# Nanobody swaps against a rubrerythrin domain protein

The target is a rubrerythrin diiron-binding domain-containing protein from Chloroflexota.

Target sequence: MDWLSFLKIMAMEEHAARAKYQLAMDLAEDQELKAFFERLRDEEAFHAQFLEGEYEKLEKKLAAQG

Starting nanobody, numbered sequentially along the chain: QVQLQESGGGSVQPGGSLTLSCAASGYALRRYAMGWFRQAPGKENEGVAAITSVFKVTTYADSVKGRFTISRDNAKDTVYLRMNSLKPEDTAIYYCASGDYLSDGPRRYDYWGQGTQVTVSS

A model of the two together, with the target as the first chain:
């Protein structure tokens, strides 16, 4: 597995975690629990976007090498 | 500075279709998550659709799933919202926004367009 494939897989796993926390947030009735899942959802979304950016940086670096 | 400009709004009959465009200038959109938001008179701003920068992962409000499609063309620094099967309750000012990550909350977005009006009435 090359590093581009690894970063893409990790980004998609973070997106899957985000989606699961969104579902948990939607289903929870307790407001403190909703807020807890909302925070986790946002953290996963940030991680996913960060990994997408790192993927693009690596992709461009490898393309420049030839 | 990112500057966002929406276009493509207008008046249509129920069941009609529109495609909104959001063009960026002075900055490259490929680094940002992008969202469409809408605000009807007397209502809060609500998230409609959002899309991530590179892998283009999307989310939609339940009220628009199956009818609206968000897409992006990073080479043109443009984001689109294709709206099909429009209903009177879709009437609103639609805003394009950019932020650091995928969110349905308007406070998570740093840059906003001026808005384009969509009116759906018989």
């Amino acid at each position: 597995m090359d590093w581009l494939s690894f970063l893409k897989i990790m980004a998609m796993e973070e997106h899957a975690a985000r989606a699961k926390y969104q579902l948990a947030m939607d289903l929870a009735e307790d407001q403190e629990l909703k807020a807890f899942f909302e925070r986790l959802r946002d953290e996963e979304a940030f991680h996913a976007q960060f990994l997408e950016g790192e993927y693009e940086k690596l992709e461009k670096k490898l393309a420049a090498q030839g | 500075q990112v500057q966002l400009q929406e276009s493509g709004g207008g008046s249509v009959q129920p069941g009609g279709s529109l495609t909104l465009s959001c063009a960026a200038s002075g900055y490259a959109l490929r680094r940002y998550a992008m969202g469409w938001f809408r605000q009807a008179p007397g209502k809060e701003n609500e998230g409609v659709a959002a899309i991530t920068s590179v892998f283009k992962v999307t989310t939609y409000a339940d009220s628009v799933k199956g009818r609206f499609t968000i897409s992006r063309d990073n080479a043109k620094d443009t984001v689109y919202l294709r709206m099909n099967s429009l209903k009177p309750e879709d009437t609103a000012i639609y805003y394009c926004a950019s932020g650091d990550y995928l969110s349905d909350g308007p406070r998570r977005y740093d840059y906003w367009g001026q808005g384009t009006q969509v009116t759906v009435s018989s």

Every structure here is predicted, and every change in binding is a model's assessment of those structures, not a measurement.

1. What do Y32W and S53E do to the starting nanobody? Y32 in CDR1 grazes target Q49, and S53 in CDR2 hydrogen-bonds to it. Predicted binding is reduced. W32 finds no steady contact, while E53 gives up the bond and sits near target E56, where like charges probably repel.

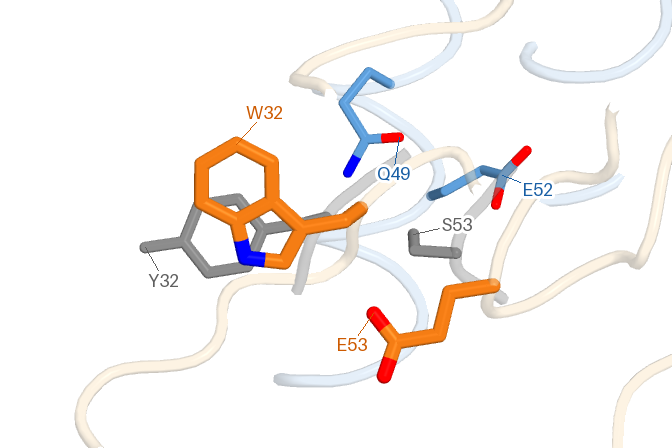
S53E and Y32W are shown with target Q49 and E52, with old side chains gray, new ones orange and target residues blue. Dashes in these pictures mark polar contacts in a single prediction; some don't hold up in repeat predictions, and the text doesn't count them.

2. How do A33L, F55Y and Y101K fare? A33 brushes target Q49, F55 in CDR2 nestles among target K8, A11, M12, E52 and Y55, and Y101 in CDR3 lies against target D42, A45 and F46. Predicted affinity is much lower. The candidate cannot be placed reliably, so damage to these packing sites is only an inference.

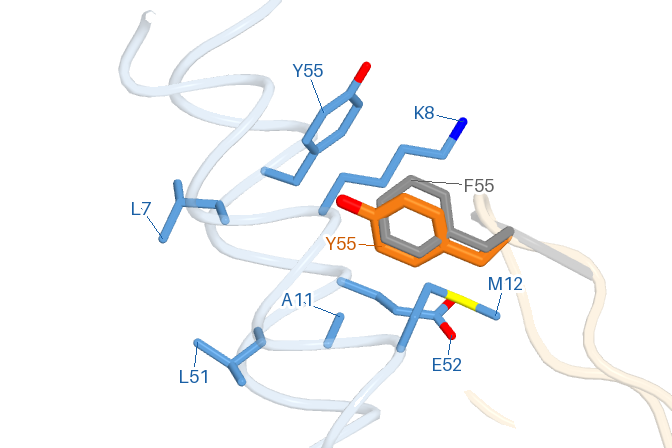
F55Y, overlaid on the earlier design's pose, is shown with target K8, A11, M12, E52 and Y55.

3. What about V54Y with D104H? V54 rests against target E52, Y55 and E56, with a backbone hydrogen bond to E52, and D104 forms a salt bridge with target R41. The pair is computed to be strongly unfavorable. No dependable pose emerges; tyrosine may be too bulky here, and histidine removes the charge that paired with R41.

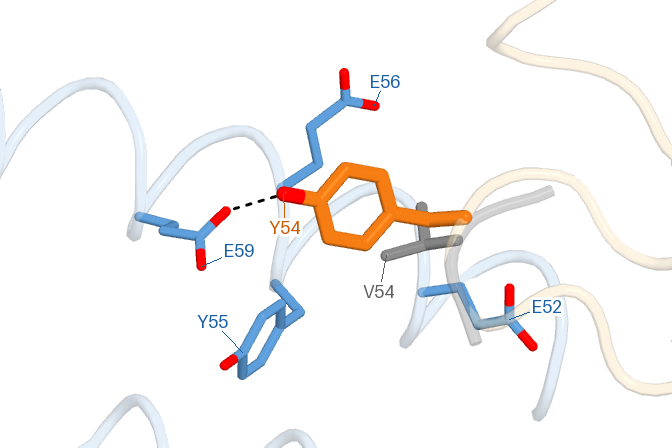
V54Y is shown with target E52, Y55 and E56.

4. What follows from S53I, V54I and D100S? S53 hydrogen-bonds to target Q49, D100 skims that residue, and V54 sits against target E52, Y55 and E56. Predicted binding is sharply reduced. The pose is too uncertain to show why, though isoleucine cannot supply serine's side-chain hydrogen bond.

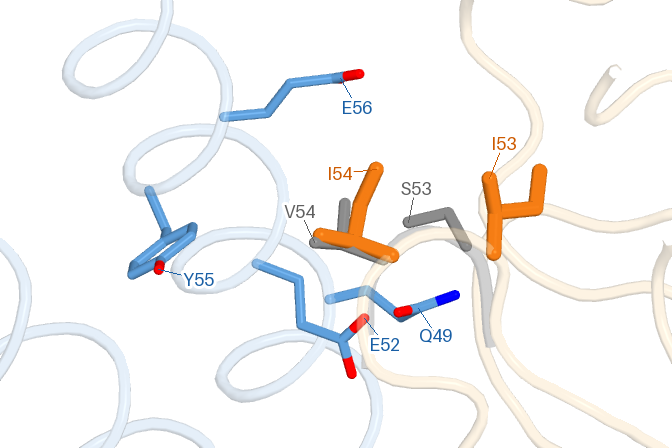
V54I and S53I appear beside target Q49, E52, Y55 and E56.

5. What happens with R30Y and D100R? R30 in CDR1 sits near the similarly charged target K60, and D100 in CDR3 only skims target Q49. Predicted affinity is much higher, and this candidate becomes the baseline. Y30 now packs against target E56, and R100 against target F46. Binder A33 and S53 gain backbone hydrogen bonds to Q49, while R31 loses its own and nears the positive target K57. New packing and relief of the K60 repulsion plausibly help, but neither swap can be credited alone.

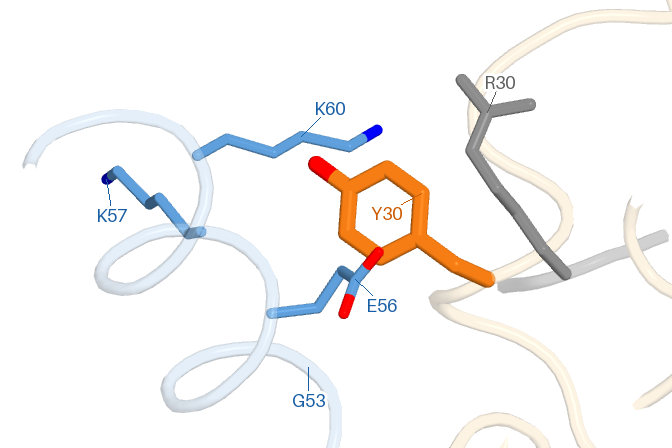
R30Y is shown with target G53, E56, K57 and K60.

6. How does this baseline respond to F55I and Y101K? F55 covers the target patch around A11 and M12, and Y101 covers target D42, A45 and F46. The combination is computed to be highly unfavorable. There is no trustworthy pose to inspect, but losing the broad aromatic faces is a likely cause.

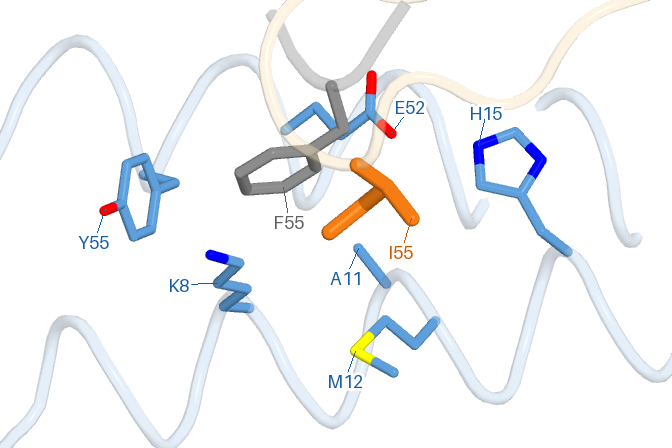
F55I appears among target K8, A11, M12, H15, E52 and Y55.

7. What comes of V57N and R108K? V57 touches target M12 and H15, and R108 forms a salt bridge with target D42. Predicted affinity is lower. K108 keeps the bridge, while N57 touches H15 but not M12. Polar asparagine may suit the methionine less well than valine does.

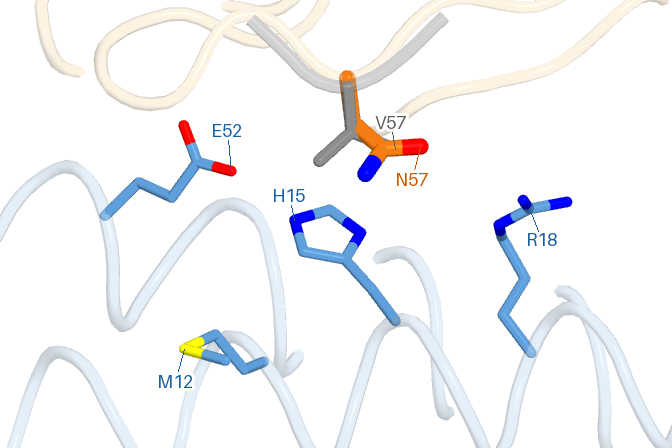
V57N is drawn with target M12, H15, R18 and E52.

8. Where do S53T, Y101F and R108H lead? S53 bonds to target Q49 through backbone and side chain, Y101 covers target D42, A45 and F46, and R108 pairs with D42. Predicted binding is reduced. F101 preserves the packing, but T53 bonds to target E52 instead, and binder A33 also loses its Q49 bond. H108 trades the salt bridge for a hydrogen bond and packing. The losses at Q49 may outweigh gains such as a bridge from binder R107 to target E38.

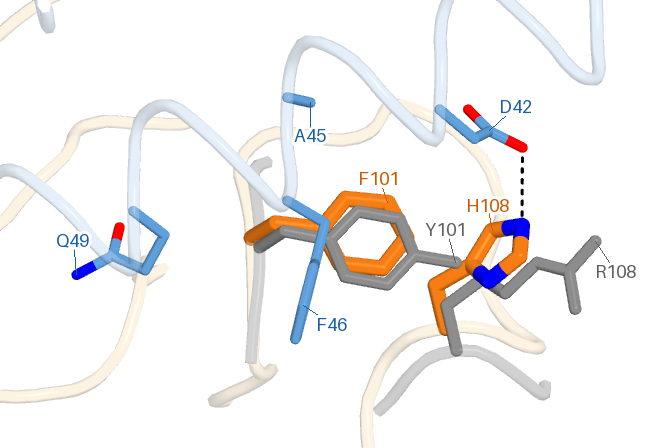
Y101F and R108H are shown with target D42, A45, F46 and Q49.

9. What if CDR3 takes Y101H, L102M and D104E? Y101 lies on target D42, A45 and F46, L102 leans on target R18, and D104 now only grazes target R41. Predicted affinity is far lower. The new residues keep much the same partners, although binder V54 slips off target E56. The contacts do not explain so large a drop.

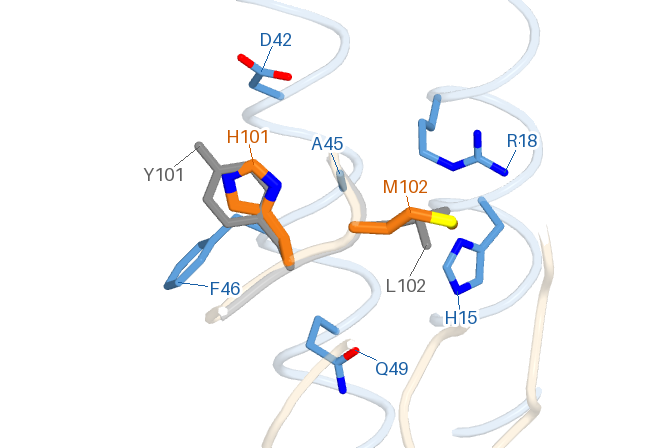
Y101H and L102M appear with target H15, R18, D42, A45 and F46.

10. How do T52N and Y101V compare with the baseline? T52 touches target H15 and hydrogen-bonds to target E52, while Y101 spans target D42, A45 and F46. Predicted binding is greatly reduced. The binding geometry is unresolved, but valine may be too short to cover the tyrosine's patch.

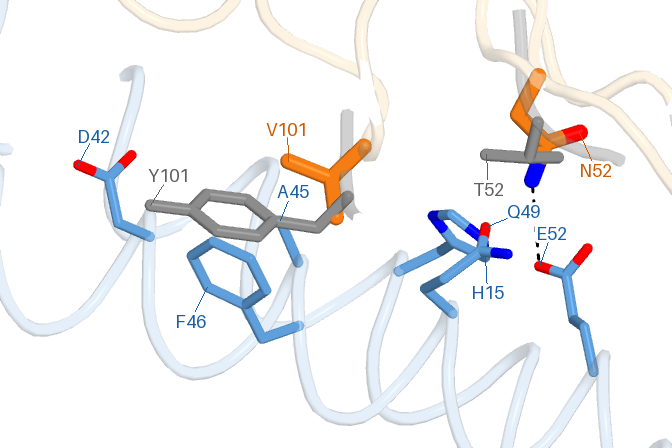
Y101V and T52N are drawn with target H15, D42, A45, F46 and E52.

11. What is the effect of T59I, L102F and G105D? T59 brushes target R18, L102 packs against it, and G105 has no steady partner. The set is computed to be favorable and is carried forward. F102 reaches target H15 as well as R18, and its backbone hydrogen-bonds to that of target A45. Binder A33, T52 and R108 add packing on target Q49, E52 and D42, respectively. I59 stays marginal and D105 lands near the like-charged target E38, so a snugger fit around the new ring seems the likeliest explanation, though no candidate isolates it.

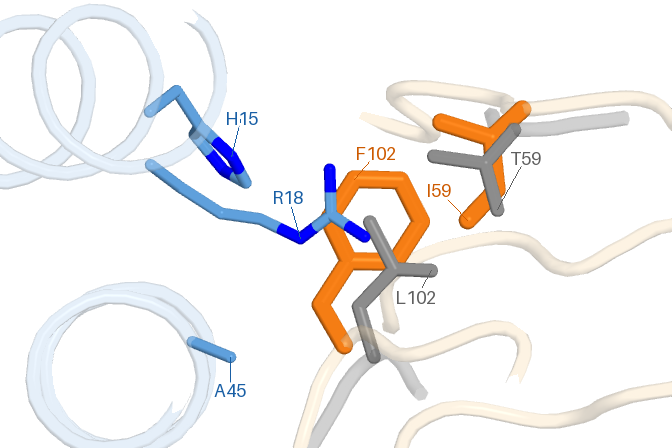
L102F and T59I are shown with target H15, R18 and A45.

12. What do V57I, R100S and Y101D bring? V57 touches target H15, R100 rests on target F46, and Y101 covers target D42, A45 and F46. Predicted affinity is much lower. I57 keeps H15, but S100 scarcely reaches the target, D101 holds only F46, and binder F102 loses its backbone bond to A45. Shorter side chains probably leave this patch exposed, and aspartate may be repelled by D42.

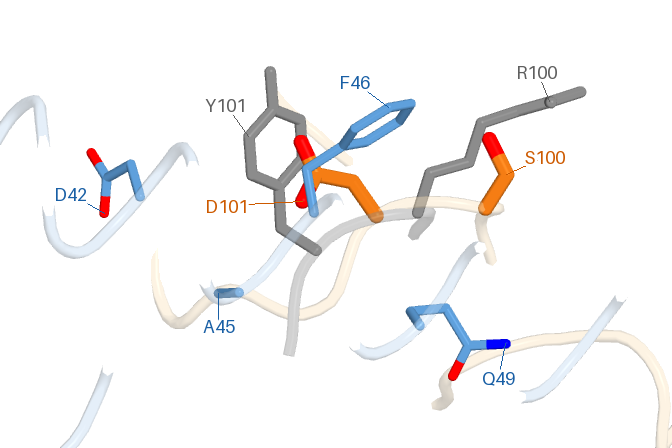
Y101D and R100S appear beside target D42, A45, F46 and Q49.

13. How about Y32R with T52S? Y32 grazes target Q49, while T52 packs against target H15 and E52 and hydrogen-bonds to the latter. Predicted binding is improved, and both swaps join the baseline. R32 remains peripheral, and S52 keeps the bond without the packing. Binder R31 gains a backbone bond to Q49 and both bonds to and packs against target G53, while Y30 leaves target E56 and A33 loses its Q49 bond. The benefit may be indirect, through a resettling of CDR1.

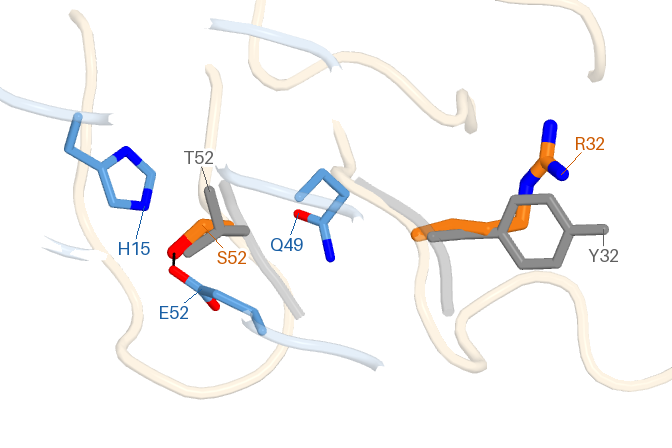
T52S and Y32R are drawn with target H15, Q49 and E52.

14. What changes with F55L and R108M? F55 contacts target K8, A11, M12, E52 and Y55, and R108 both packs against and pairs with target D42. The swaps are computed to be unfavorable. L55 no longer reaches target A11 or Y55, and M108 keeps the packing without the salt bridge. Leucine probably underfills the ring's site, and the lost charge may contribute.

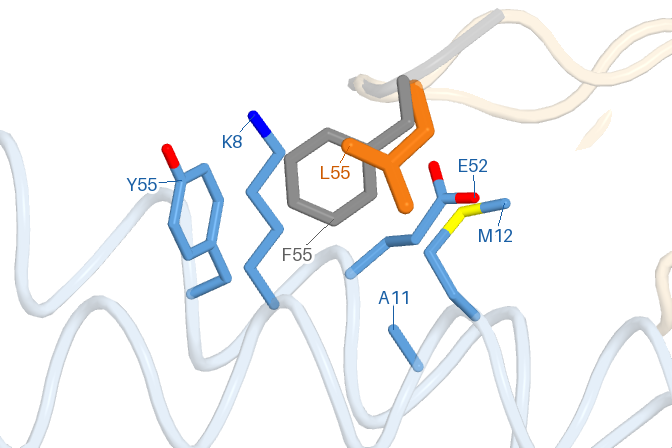
F55L is shown among target K8, A11, M12, E52 and Y55.

15. How does a candidate with S52G, F55W and Y101F do? S52 hydrogen-bonds to target E52, F55 fills the site around target M12, and Y101 covers target D42, A45 and F46. Its predicted affinity is far lower. With no reliable pose, the cause is uncertain: glycine drops the bonding hydroxyl, and tryptophan may overfill its site.

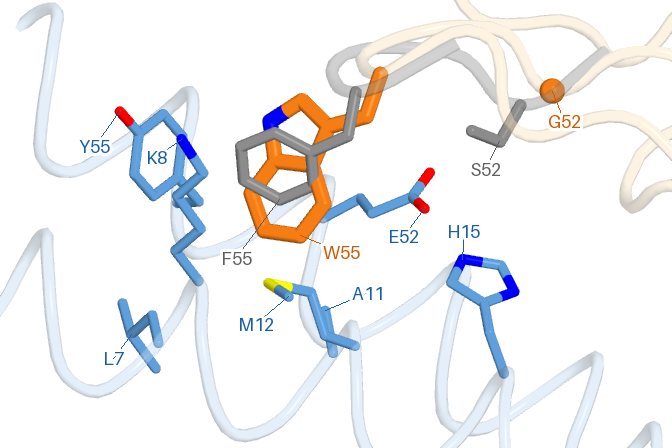
F55W and S52G appear with target K8, A11, M12, H15, E52 and Y55.

16. What results from V57I and Y101E? V57 touches target M12 and H15, and Y101 lies across target D42, A45 and F46. Predicted binding is steeply reduced. I57 keeps its partners, but E101 retains only F46; binder R100 leaves F46, and F102 loses its backbone bond to A45. An acid beside D42 plausibly unsettles the loop.

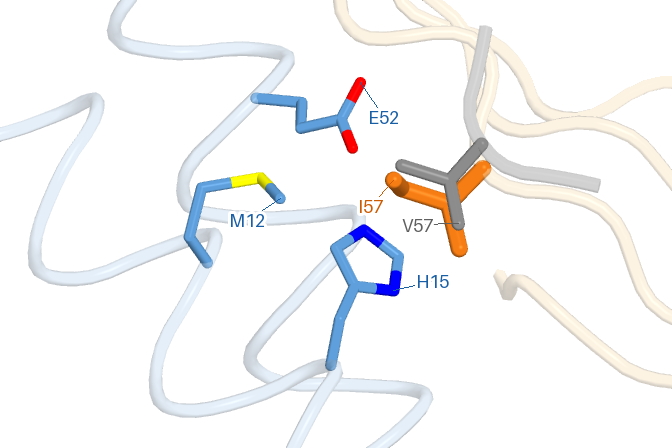
V57I is shown with target M12, H15 and E52.

17. What about S53A, Y101W and D105E together? S53 bonds to target Q49 and E52, Y101 covers target D42, A45 and F46, and D105 now bridges to target R41 near the acidic E38 and D42. Predicted affinity is lower. E105 behaves like the aspartate, A53 keeps only the backbone bonds, W101 misses A45, and binder R100 comes off F46. The missing serine hydroxyl and an ill-fitting larger ring could both matter.

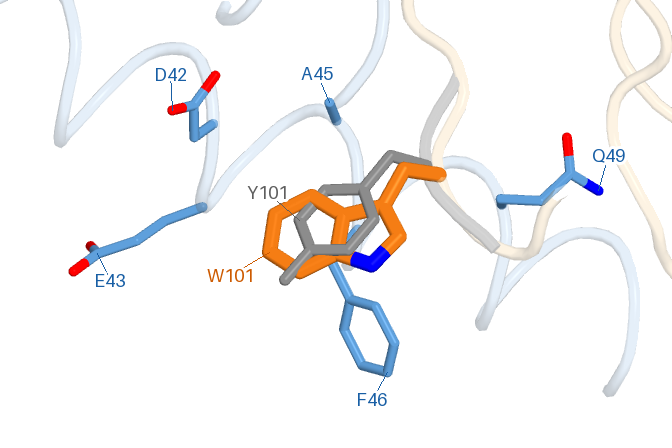
Y101W is drawn with target D42, A45, F46 and Q49.

18. What do F102L and R108H do? F102 touches target H15 and bonds to the backbone of target A45, while R108 packs and pairs with target D42. Predicted binding is essentially unchanged, and the baseline stays. L102 rests on target R18 instead, and H108 hardly reaches D42. A salt bridge from binder D104 to target R41 may compensate, although the contacts do not fully explain why the losses cost so little.

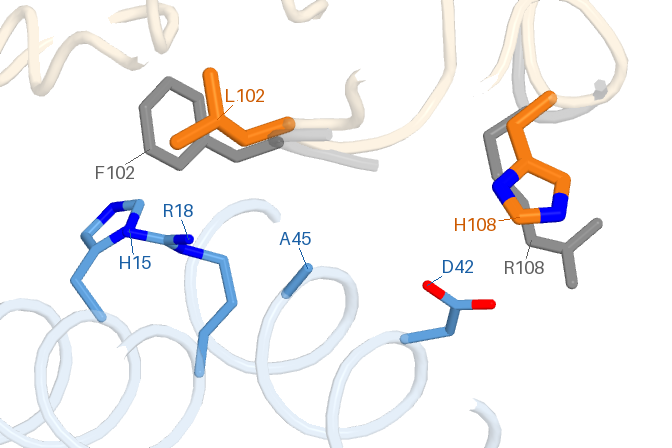
F102L and R108H appear with target H15, R18, D42 and A45.

19. How do R31K and F55E fare? R31 hydrogen-bonds to target Q49 and G53 and forms a salt bridge with target E54, while F55 sits among target K8, A11, M12, E52 and Y55. The pair is computed to be strongly unfavorable. No convincing pose is found. Glutamate probably suits a partly nonpolar site beside E52 poorly, and lysine may not reproduce arginine's bonding.

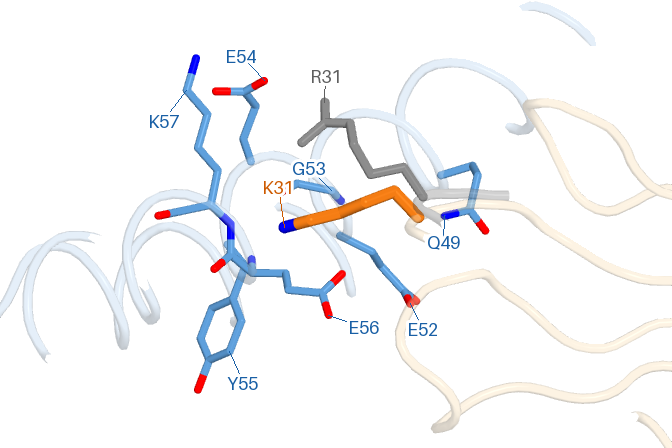
R31K, overlaid on the earlier design's pose, is shown with target Q49, G53, E54 and K57.

The best design overall is candidate 13, which carries R30Y, Y32R, T52S, T59I, D100R, L102F and G105D. Its predicted affinity is much higher than the starting nanobody's, and its interface is modelled with confidence.

Final sequence: QVQLQESGGGSVQPGGSLTLSCAASGYALYRRAMGWFRQAPGKENEGVAAISSVFKVTIYADSVKGRFTISRDNAKDTVYLRMNSLKPEDTAIYYCASGRYFSDDPRRYDYWGQGTQVTVSS

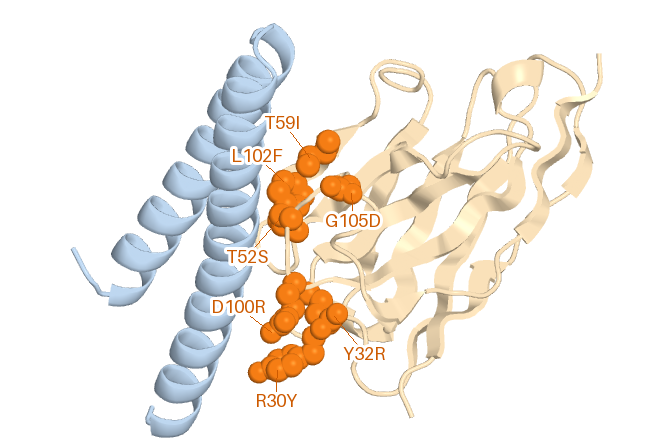
The whole final complex is shown with the target pale blue, the binder pale orange and side chains that differ from the start as orange spheres.

What does this target want from a binder? Swaps always come in groups here, so preferences at single positions are inferences. The predictions favor aromatic anchors: phenylalanine at binder position 55, among target K8, A11, M12, E52 and Y55, and tyrosine at 101, across target D42, A45 and F46. Every candidate that replaces either has lower predicted affinity, even when the replacement is another ring.

Around these anchors, the predictions favor small hydroxyl-bearing residues at binder 52 and 53, bonding to target E52 and Q49, and compact valines at 54 and 57. Arginine at binder 31 engages target Q49, G53 and E54, and tyrosine at 30 with arginine at 100 gives the largest computed gain. Binder D105, R107 and R108 meet opposite charges on target R41, E38 and D42, though positions 102 and 108 tolerate a joint change to leucine and histidine. The predictions argue against charged side chains at either anchor, especially an acid at 101 beside target D42, and against added bulk at binder 53 and 54 or the loss of hydrogen bonding from S53 to target Q49.